Target, a DUF4174 domain-containing protein from Bacteroidota: MTFHNGLGQNLQSHKWNSRVILLFSDEFDSEKLQLQRTEIFSDPDGLKDRKLIVYTVLRSGYSKEPFKGEWIKSNQFASLKKSKEDFEVVLIGLDGMVKFRNDSLVPIQRIFDIIDGMPMRRLELKQKN

Starting binder, a nanobody (VHH) of 122 residues: QVQLVESGGGLVQAGGSLRLSCAASGSTSNIKVMGWYRQAPGKQRELVAVILNGVLASYADSVEGRSTISSDNAKNTVYLQLSSLKPEDTAVYYCNAIQIPNRRTLGYKSYWGQGTQVTVSS

In silico complex, binder last:
């Protein structure tokens, strides 16, 4: 049995290239969303080192972070949200599978710790010396 | 424990520009988010622009391309430059600040200014 394409077209392009953080929120002006964005972008080098791409996903569309007004009207990520709350953080690994989700605020170090414990991440670190 | 004071509002002709300022005072350490909201009569308050960690700016669709948020961290001040103003930009504009004193727990406090009126006439 092949996997169904529950991943959107954009997520398939990230498979084996990048890890993905999806920030789900009903509205852009959500205080929780802005706090979470602030936490994630407090360590941009840490994001880059772990090949992390960040998307903010609203009911009205999504954008790749850091965005400069490039909102895409699409619901391609909608099926990946599982929480009934108006906020959810989802981490997608290199293999395209969900590795972590939480519907409350997440310190970025928690996401980094999860990634740093993965076999593919340990291999990346060995290859860097 | 943080006070926010807005200034720069007023009456302006359509097509004109305004620069709003918001100065933070008091215990201002660990202010991580500053932003501008607006509320027109009979409408809900809406986000206009936000700046994260003093550097990452984001804008609502309604003002994209017509506004610039910036900060002067030395003065604990955030600015909103509005241009190509339209009558529908008429609102009370509020400054917001979010202080995150402990990044381990992500506890926060949110503060609001008293607002400054912007009125755009045809």

The site centres on a helical stretch of the target, where L35, T38 and F41 lie among the charged E31, R37 and E39. Target loops add F28, D29 and F67 on one side and L105, V106 and P107 on the other. The nanobody meets the helix with all three CDRs, reaching toward the first group of loop residues with CDR2 and its framework, and toward the second with CDR3.

Residues are numbered sequentially along each chain, without an antibody numbering scheme. Every structure and binding effect here is computed, not measured. Each mutant is built on the working design, the best one so far, and compared with it.

## Mutant 1: M34V/S58D/S110K

Once M34V/S58D/S110K is introduced, the nanobody is predicted to become a weaker binder. The mutant cannot be placed reliably on the target, so only the old contacts offer clues. M34, in CDR1, has no lasting contact. S58, in CDR2, lies against the target's F28 and F67 and hydrogen bonds to its R37, while S110, in CDR3, hydrogen bonds to its E31.

Aspartate near arginine and lysine near glutamate look attractive on paper, but charges need the right geometry to repay the cost of shedding water. Any of the three replacements could be responsible, and none is kept.

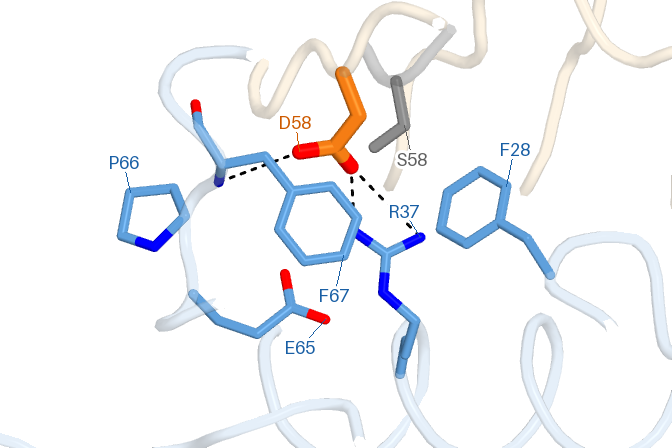
S58D near the target's F28, R37 and F67, with the old side chain in gray, the new one in orange and target residues in blue. These views use one predicted model apiece and draw its polar contacts as dashes; the discussion ignores those that don't recur across predictions.

## Mutant 2: N30G/L56I/P101L

N30G/L56I/P101L, with one replacement in each CDR, greatly strengthens predicted binding. Only position 56, in CDR2, touches the target consistently: leucine meets F41 and P66, and isoleucine keeps just F41. Nearby, the binder's K32 backbone and N53 gain hydrogen bonds to the target's T38, and V33 gains contact with the target's Q34. The binder's R103 loses its hydrogen bond to S42.

Adding a glycine in CDR1 and removing a proline in CDR3 both free the backbone, which may let the loops settle against the helix. The credit cannot be divided, and all three replacements enter the working design.

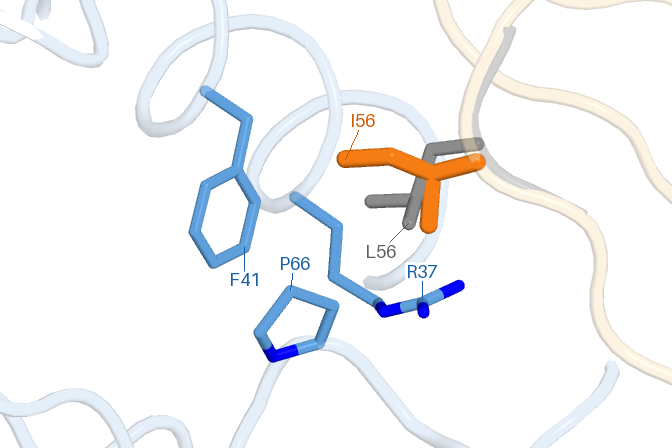
L56I with the target's R37, F41 and P66.

## Mutant 3: Y108G

Y108G, applied to this design, yields a far looser binder in the prediction. The CDR3 tyrosine covers the target's E31, L35 and L105, whereas glycine only grazes the first two. New contacts appear elsewhere, including a salt bridge from framework R45 to the target's D29, but the binder's K32 backbone and L52 lose their hold on T38.

Removing the ring probably uncovers a hydrophobic patch and loosens the loop. The tyrosine stays.

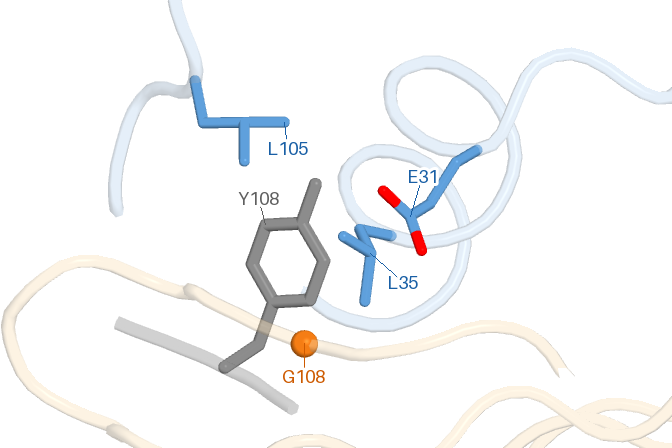
Y108G with the target's E31, L35 and L105.

## Mutant 4: L52V/Y108L/S110G

With L52V/Y108L/S110G in place, the nanobody is expected to bind much more weakly. No dependable model of the complex emerges. In the working design, L52 of CDR2 rests against the target's R37 and T38, Y108 spans its E31, L35 and L105, and S110 hydrogen bonds to E31.

Each replacement shrinks a contacting side chain, and the serine's hydroxyl disappears altogether. Thinning both CDR2 and CDR3 plausibly costs too much, though the individual effects are unknown. The working design is unchanged.

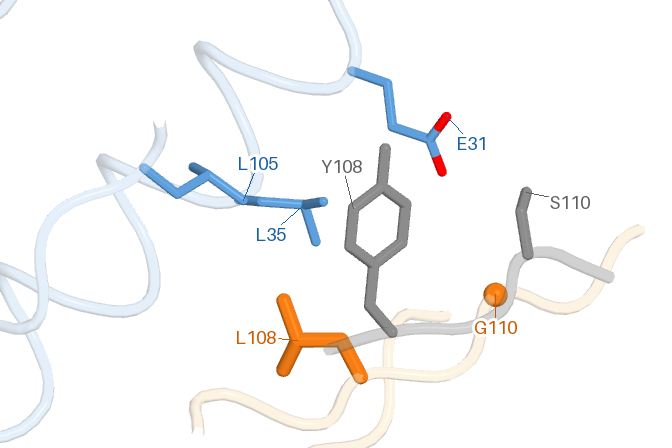
Y108L and S110G with the target's E31, L35 and L105.

## Mutant 5: I100P

The CDR3 replacement I100P sharply weakens computed binding. At this stage the isoleucine only brushes the target's T38, and proline makes a fuller contact with L35. The losses come in the other loops, where the binder's K32 backbone and N53 each give up a hydrogen bond to T38, and V33 no longer leans on it.

Proline restricts the backbone and lacks an amide hydrogen, so it may reshape CDR3 enough to disturb its neighbours. The isoleucine is retained.

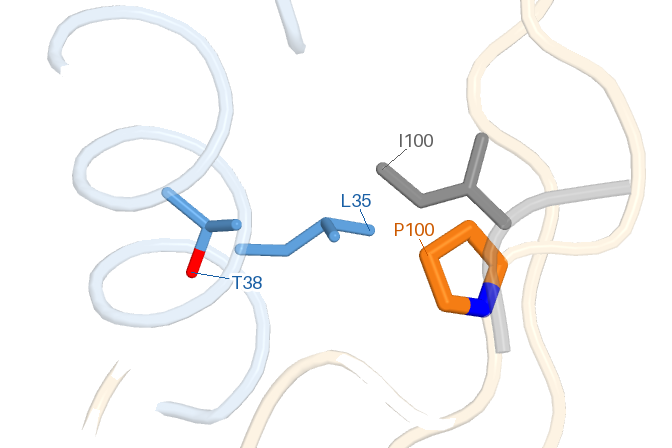
I100P with the target's L35 and T38.

## Mutant 6: R104E

R104E yields a binder predicted to be about equivalent to the working design. Arginine and glutamate alike only skim the target's P107 from this spot in CDR3, and the binder's K32 picks up a contact with T38.

Tolerance of a full charge reversal suggests that this side chain mostly faces water. The replacement is not carried forward.

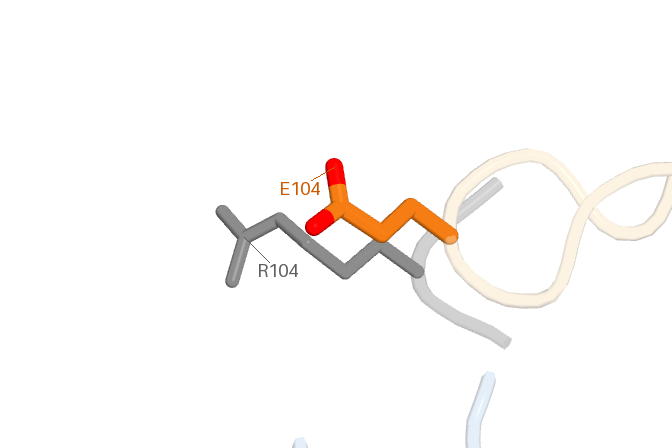
R104E, with no target residue close enough to be drawn.

## Mutant 7: S58N

Once S58N is introduced, the nanobody becomes a tighter binder in the model. The CDR2 serine touches the target's F28 and hydrogen bonds to R37. Asparagine keeps both interactions, adds contact with F67 and hydrogen bonds to the F67 backbone. Around the target's T38 there is some exchange: hydrogen bonds from the binder's K32 backbone and N53 are lost, K32 rests against T38 instead, and V33 moves its contact from T38 to L35.

The longer, neutral amide can both donate and accept hydrogen bonds, which probably lets it link the helix to the neighbouring loop. The aspartate of mutant 1 has a similar shape but cannot donate, although its effect was never isolated. S58N joins the working design.

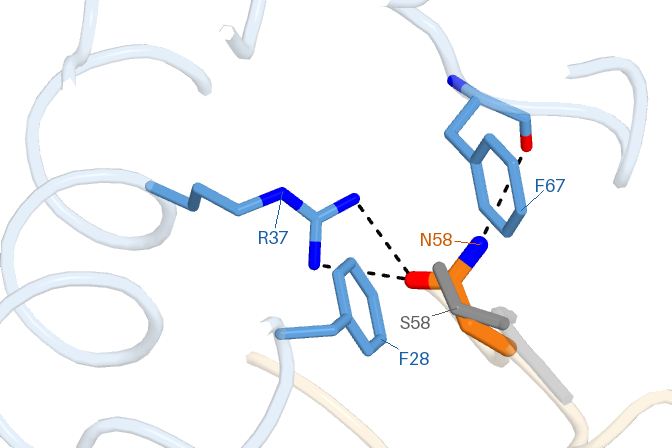
S58N with the target's F28, R37 and F67.

## Mutant 8: G107V

G107V, in CDR3, leaves predicted binding essentially as it is. Neither residue makes a persistent contact with the target, even though the binder's L106 and Y108 on either side both do.

The loop seems to accept a branched side chain here without putting it to use. The working design keeps its glycine.

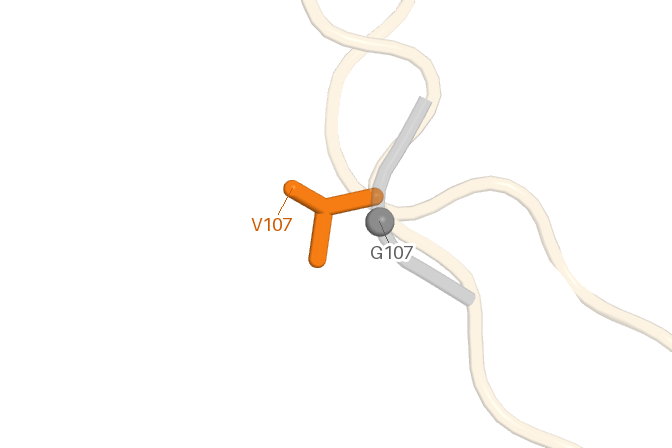
G107V, with no target residue near enough to show.

## Mutant 9: I98L

Applied to the working design, I98L yields a tighter predicted binder. Both residues lie against the target's E31 and L35 from near the base of CDR3. The visible difference is at the binder's Y108, which regains a hydrogen bond to E31 that it had in the starting design.

Leucine is the same size as isoleucine but branches one carbon farther from the backbone. That shape may fit the helix better and leave the tyrosine room to aim its hydroxyl. I98L is carried forward.

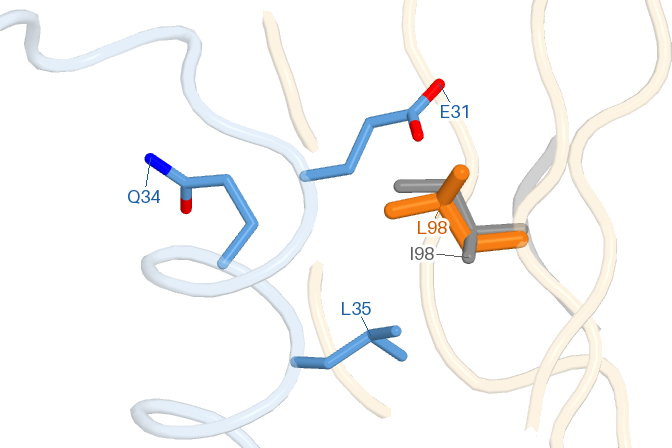
I98L with the target's E31, Q34 and L35.

## Mutant 10: Y108R

With Y108R introduced, the nanobody is modelled as a weaker binder. The CDR3 tyrosine hydrogen bonds to the target's E31 and covers E31, L35 and L105. Arginine keeps L35 but forms no salt bridge with E31, ending up against the target's K32, another positive charge. New hydrogen bonds from the binder's D61 to the target's T2 do not make up the difference.

As with glycine, the ring's broad coverage is gone, and here repulsion probably adds a cost. Y108 remains.

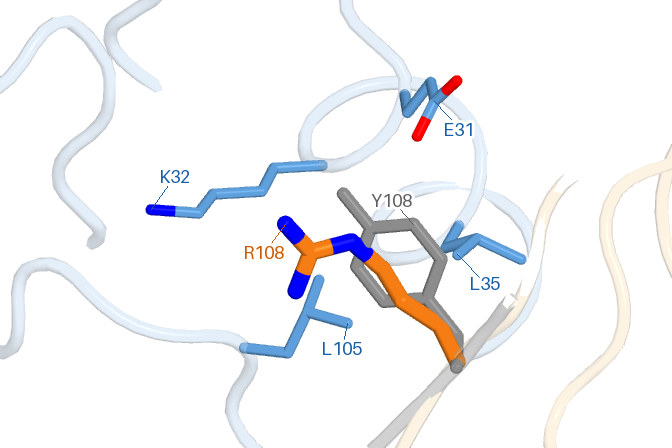
Y108R with the target's E31, K32, L35 and L105.

## Mutant 11: Y108E

Y108E, at the same CDR3 position, severely weakens predicted binding. The complex is too uncertain to read new contacts from. Glutamate could in principle pair with the target's K32, but it would also bring negative charge toward E31 and cover L35 and L105 poorly.

With both charges faring badly, the likeliest reading is that this spot suits a large, neutral ring with a polar tip. The tyrosine stays again.

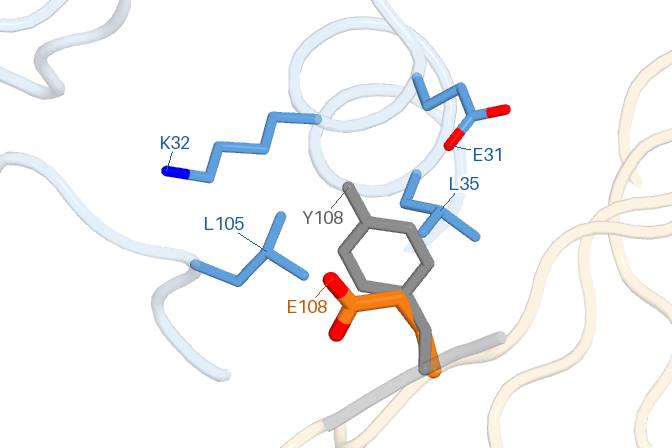
Y108E with the target's E31, K32, L35 and L105.

## Mutant 12: I56T/L98E/L106A

I56T/L98E/L106A yields a looser binder according to the prediction. The nanobody also adopts a different pose. In CDR2, position 56 trades the target's F41 for a hydrogen bond to E31. In CDR3, position 98 leaves E31 and L35 for a salt bridge with R37, and position 106 abandons the target's E39, L105, V106 and P107 for its F28, T56 and W71.

Three hydrophobic contacts are pared down or made polar together, which probably leaves too little to hold the original orientation. The new polar bonds belong to a less favourable arrangement, and the mutant is set aside.

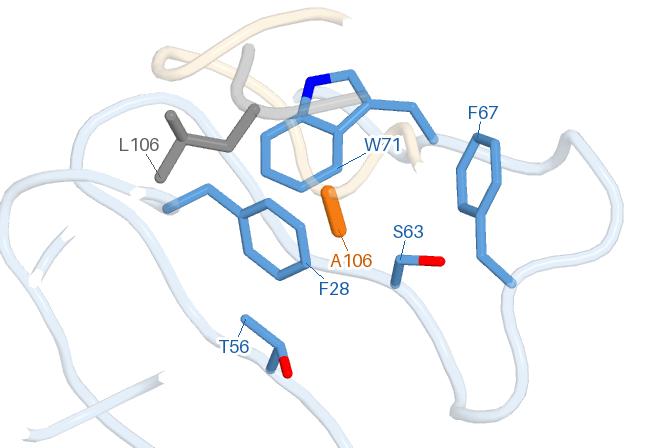
L106A with the target's F28, T56 and W71, the old binder laid onto the new pose.

## Mutant 13: V33I/R104M/L106E

Once V33I/R104M/L106E is introduced, expected binding becomes far weaker. The modelling does not settle on a credible placement. Beforehand, V33 in CDR1 touches the target's Q34 and L35, while in CDR3, R104 is peripheral and L106 nestles among the target's E39, L105, V106 and P107.

L106E is a natural suspect, since it would put an acid in a largely hydrophobic patch beside another acid, and position 104 has already tolerated change. Crowding by the larger I33 is also possible. None of the three is kept.

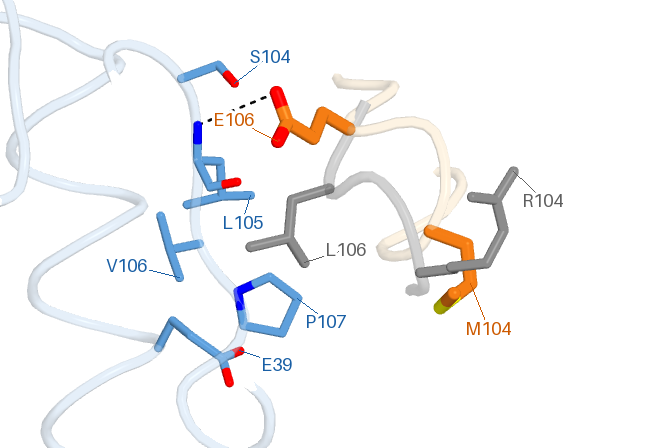
L106E and R104M with the target's E39, L105, V106 and P107.

## Mutant 14: V50Q

The CDR2 replacement V50Q leaves computed binding about where it was. Valine makes glancing contact with the target's F28 and Q34, and glutamine with Q34 alone. The binder's N58 gains a hydrogen bond to Q34, while its V33, Y37 and L47 lose contacts with the target's L35, D29 and F28 respectively.

The polar gain and the lost packing appear to cancel, and the valine remains.

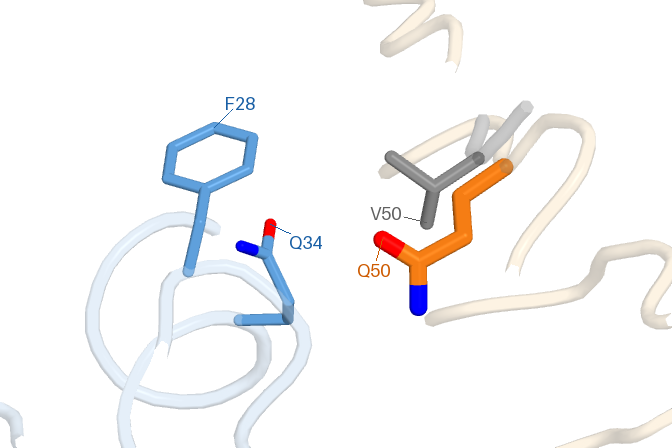
V50Q with the target's F28 and Q34.

## Mutant 15: L52E

L52E, applied to this binder, is predicted to loosen its hold greatly. The CDR2 leucine sits against the target's R37, T38 and F41. Glutamate forms no salt bridge with R37; the pose shifts and it lands by L35. The binder's N53 loses its hydrogen bond to the T38 backbone, and its K32 and Y37 lose contact with T38 and D29.

Despite the nearby arginine, this part of the helix seems to offer mainly nonpolar surface, a poor home for a carboxylate. The leucine is kept.

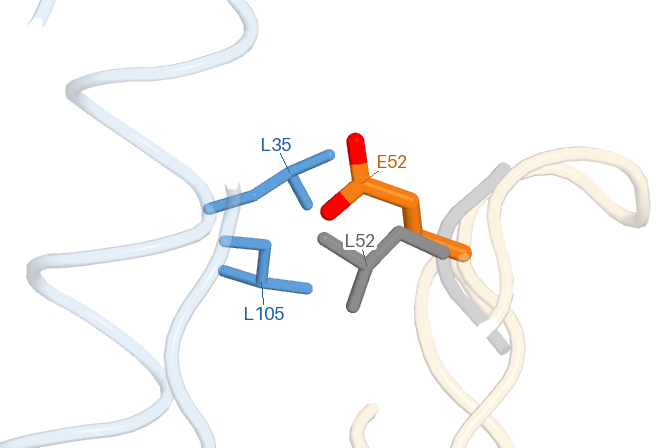
L52E with the target's L35 and L105, the old binder laid onto the new pose.

## Mutant 16: L106F

With L106F in CDR3, the nanobody becomes a much weaker binder in the prediction. Phenylalanine meets the same target residues as leucine: E39, L105, V106 and P107. The only contact lost is between the binder's L52 and the target's F41, which hardly explains so large a drop.

The rigid ring may simply fit less well than the smaller leucine, in which case being hydrophobic is not enough. L106 stays.

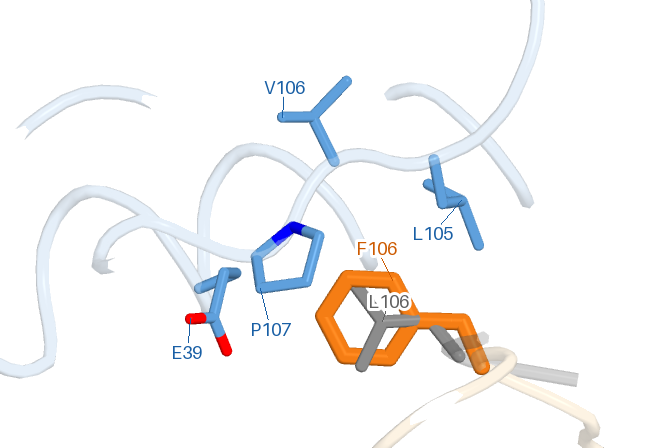
L106F with the target's E39, L105, V106 and P107.

## Mutant 17: L52D

L52D, in CDR2, weakens modelled binding. Aspartate touches and hydrogen bonds to the target's T38 but gives up the leucine's contacts with R37 and F41. The binder's N53 also loses its grip on T38, and N58 its hydrogen bond to the F67 backbone.

The penalty is milder than for glutamate, perhaps because the shorter acid finds a polar partner. Both results suggest that a nonpolar side chain here supports the surrounding CDR2 contacts. The working design keeps L52.

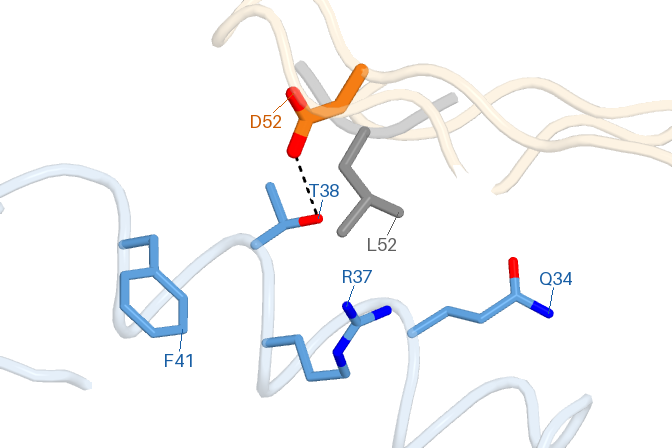
L52D with the target's R37, T38 and F41.

## What the target asks of a binder

The best design overall is mutant 9, carrying N30G/L56I/S58N/I98L/P101L: QVQLVESGGGLVQAGGSLRLSCAASGSTSGIKVMGWYRQAPGKQRELVAVILNGVIANYADSVEGRSTISSDNAKNTVYLQLSSLKPEDTAVYYCNALQILNRRTLGYKSYWGQGTQVTVSS

It is predicted to bind far better than the starting nanobody, and its interface is modelled with confidence.

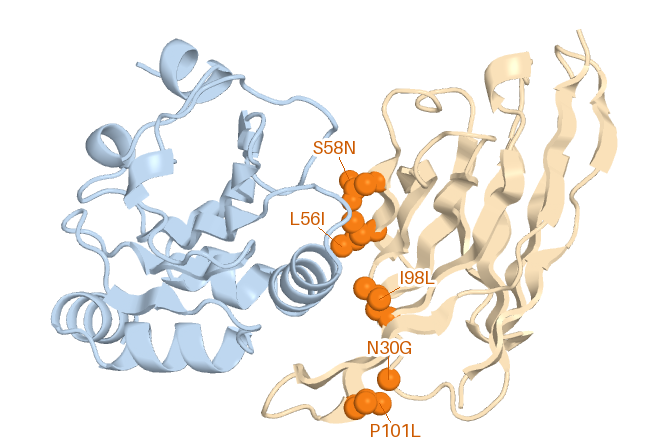
The final complex, with the target in pale blue, the binder in pale orange and the side chains that differ from the start as orange spheres.

The predictions favor close-fitting hydrophobic side chains along the target's helix. In CDR2, that means leucine at 52 against R37, T38 and F41, with isoleucine at 56 also on F41. In CDR3, it means leucine at 98 and isoleucine at 100 over the target's L35, and leucine at 106 against its L105 to P107 loop. The CDR1 residues K32 and V33 and the framework residues Y37 and L47 round out the contact surface.

Where hydrogen bonds matter, the predictions favor neutral polar groups. Asparagine at 58 bridges the target's R37 and F67 backbone, and tyrosine at 108 covers L35 and L105 while bonding to E31. The binder's N53 and S110 add bonds to the T38 backbone and E31, though neither was changed on its own. G30 and L101 arrived with I56 in the largest gain, so their separate value is unknown. Positions 50, 104 and 107 each tolerate the single replacement tried.

The predictions argue against acids at 52, glycine or either charge at 108, proline at 100 and phenylalanine at 106. Although the site is rich in charged residues, no mutant that adds a charge to pair with them improves predicted binding, whereas the modest changes of shape and reach in I98L and S58N do.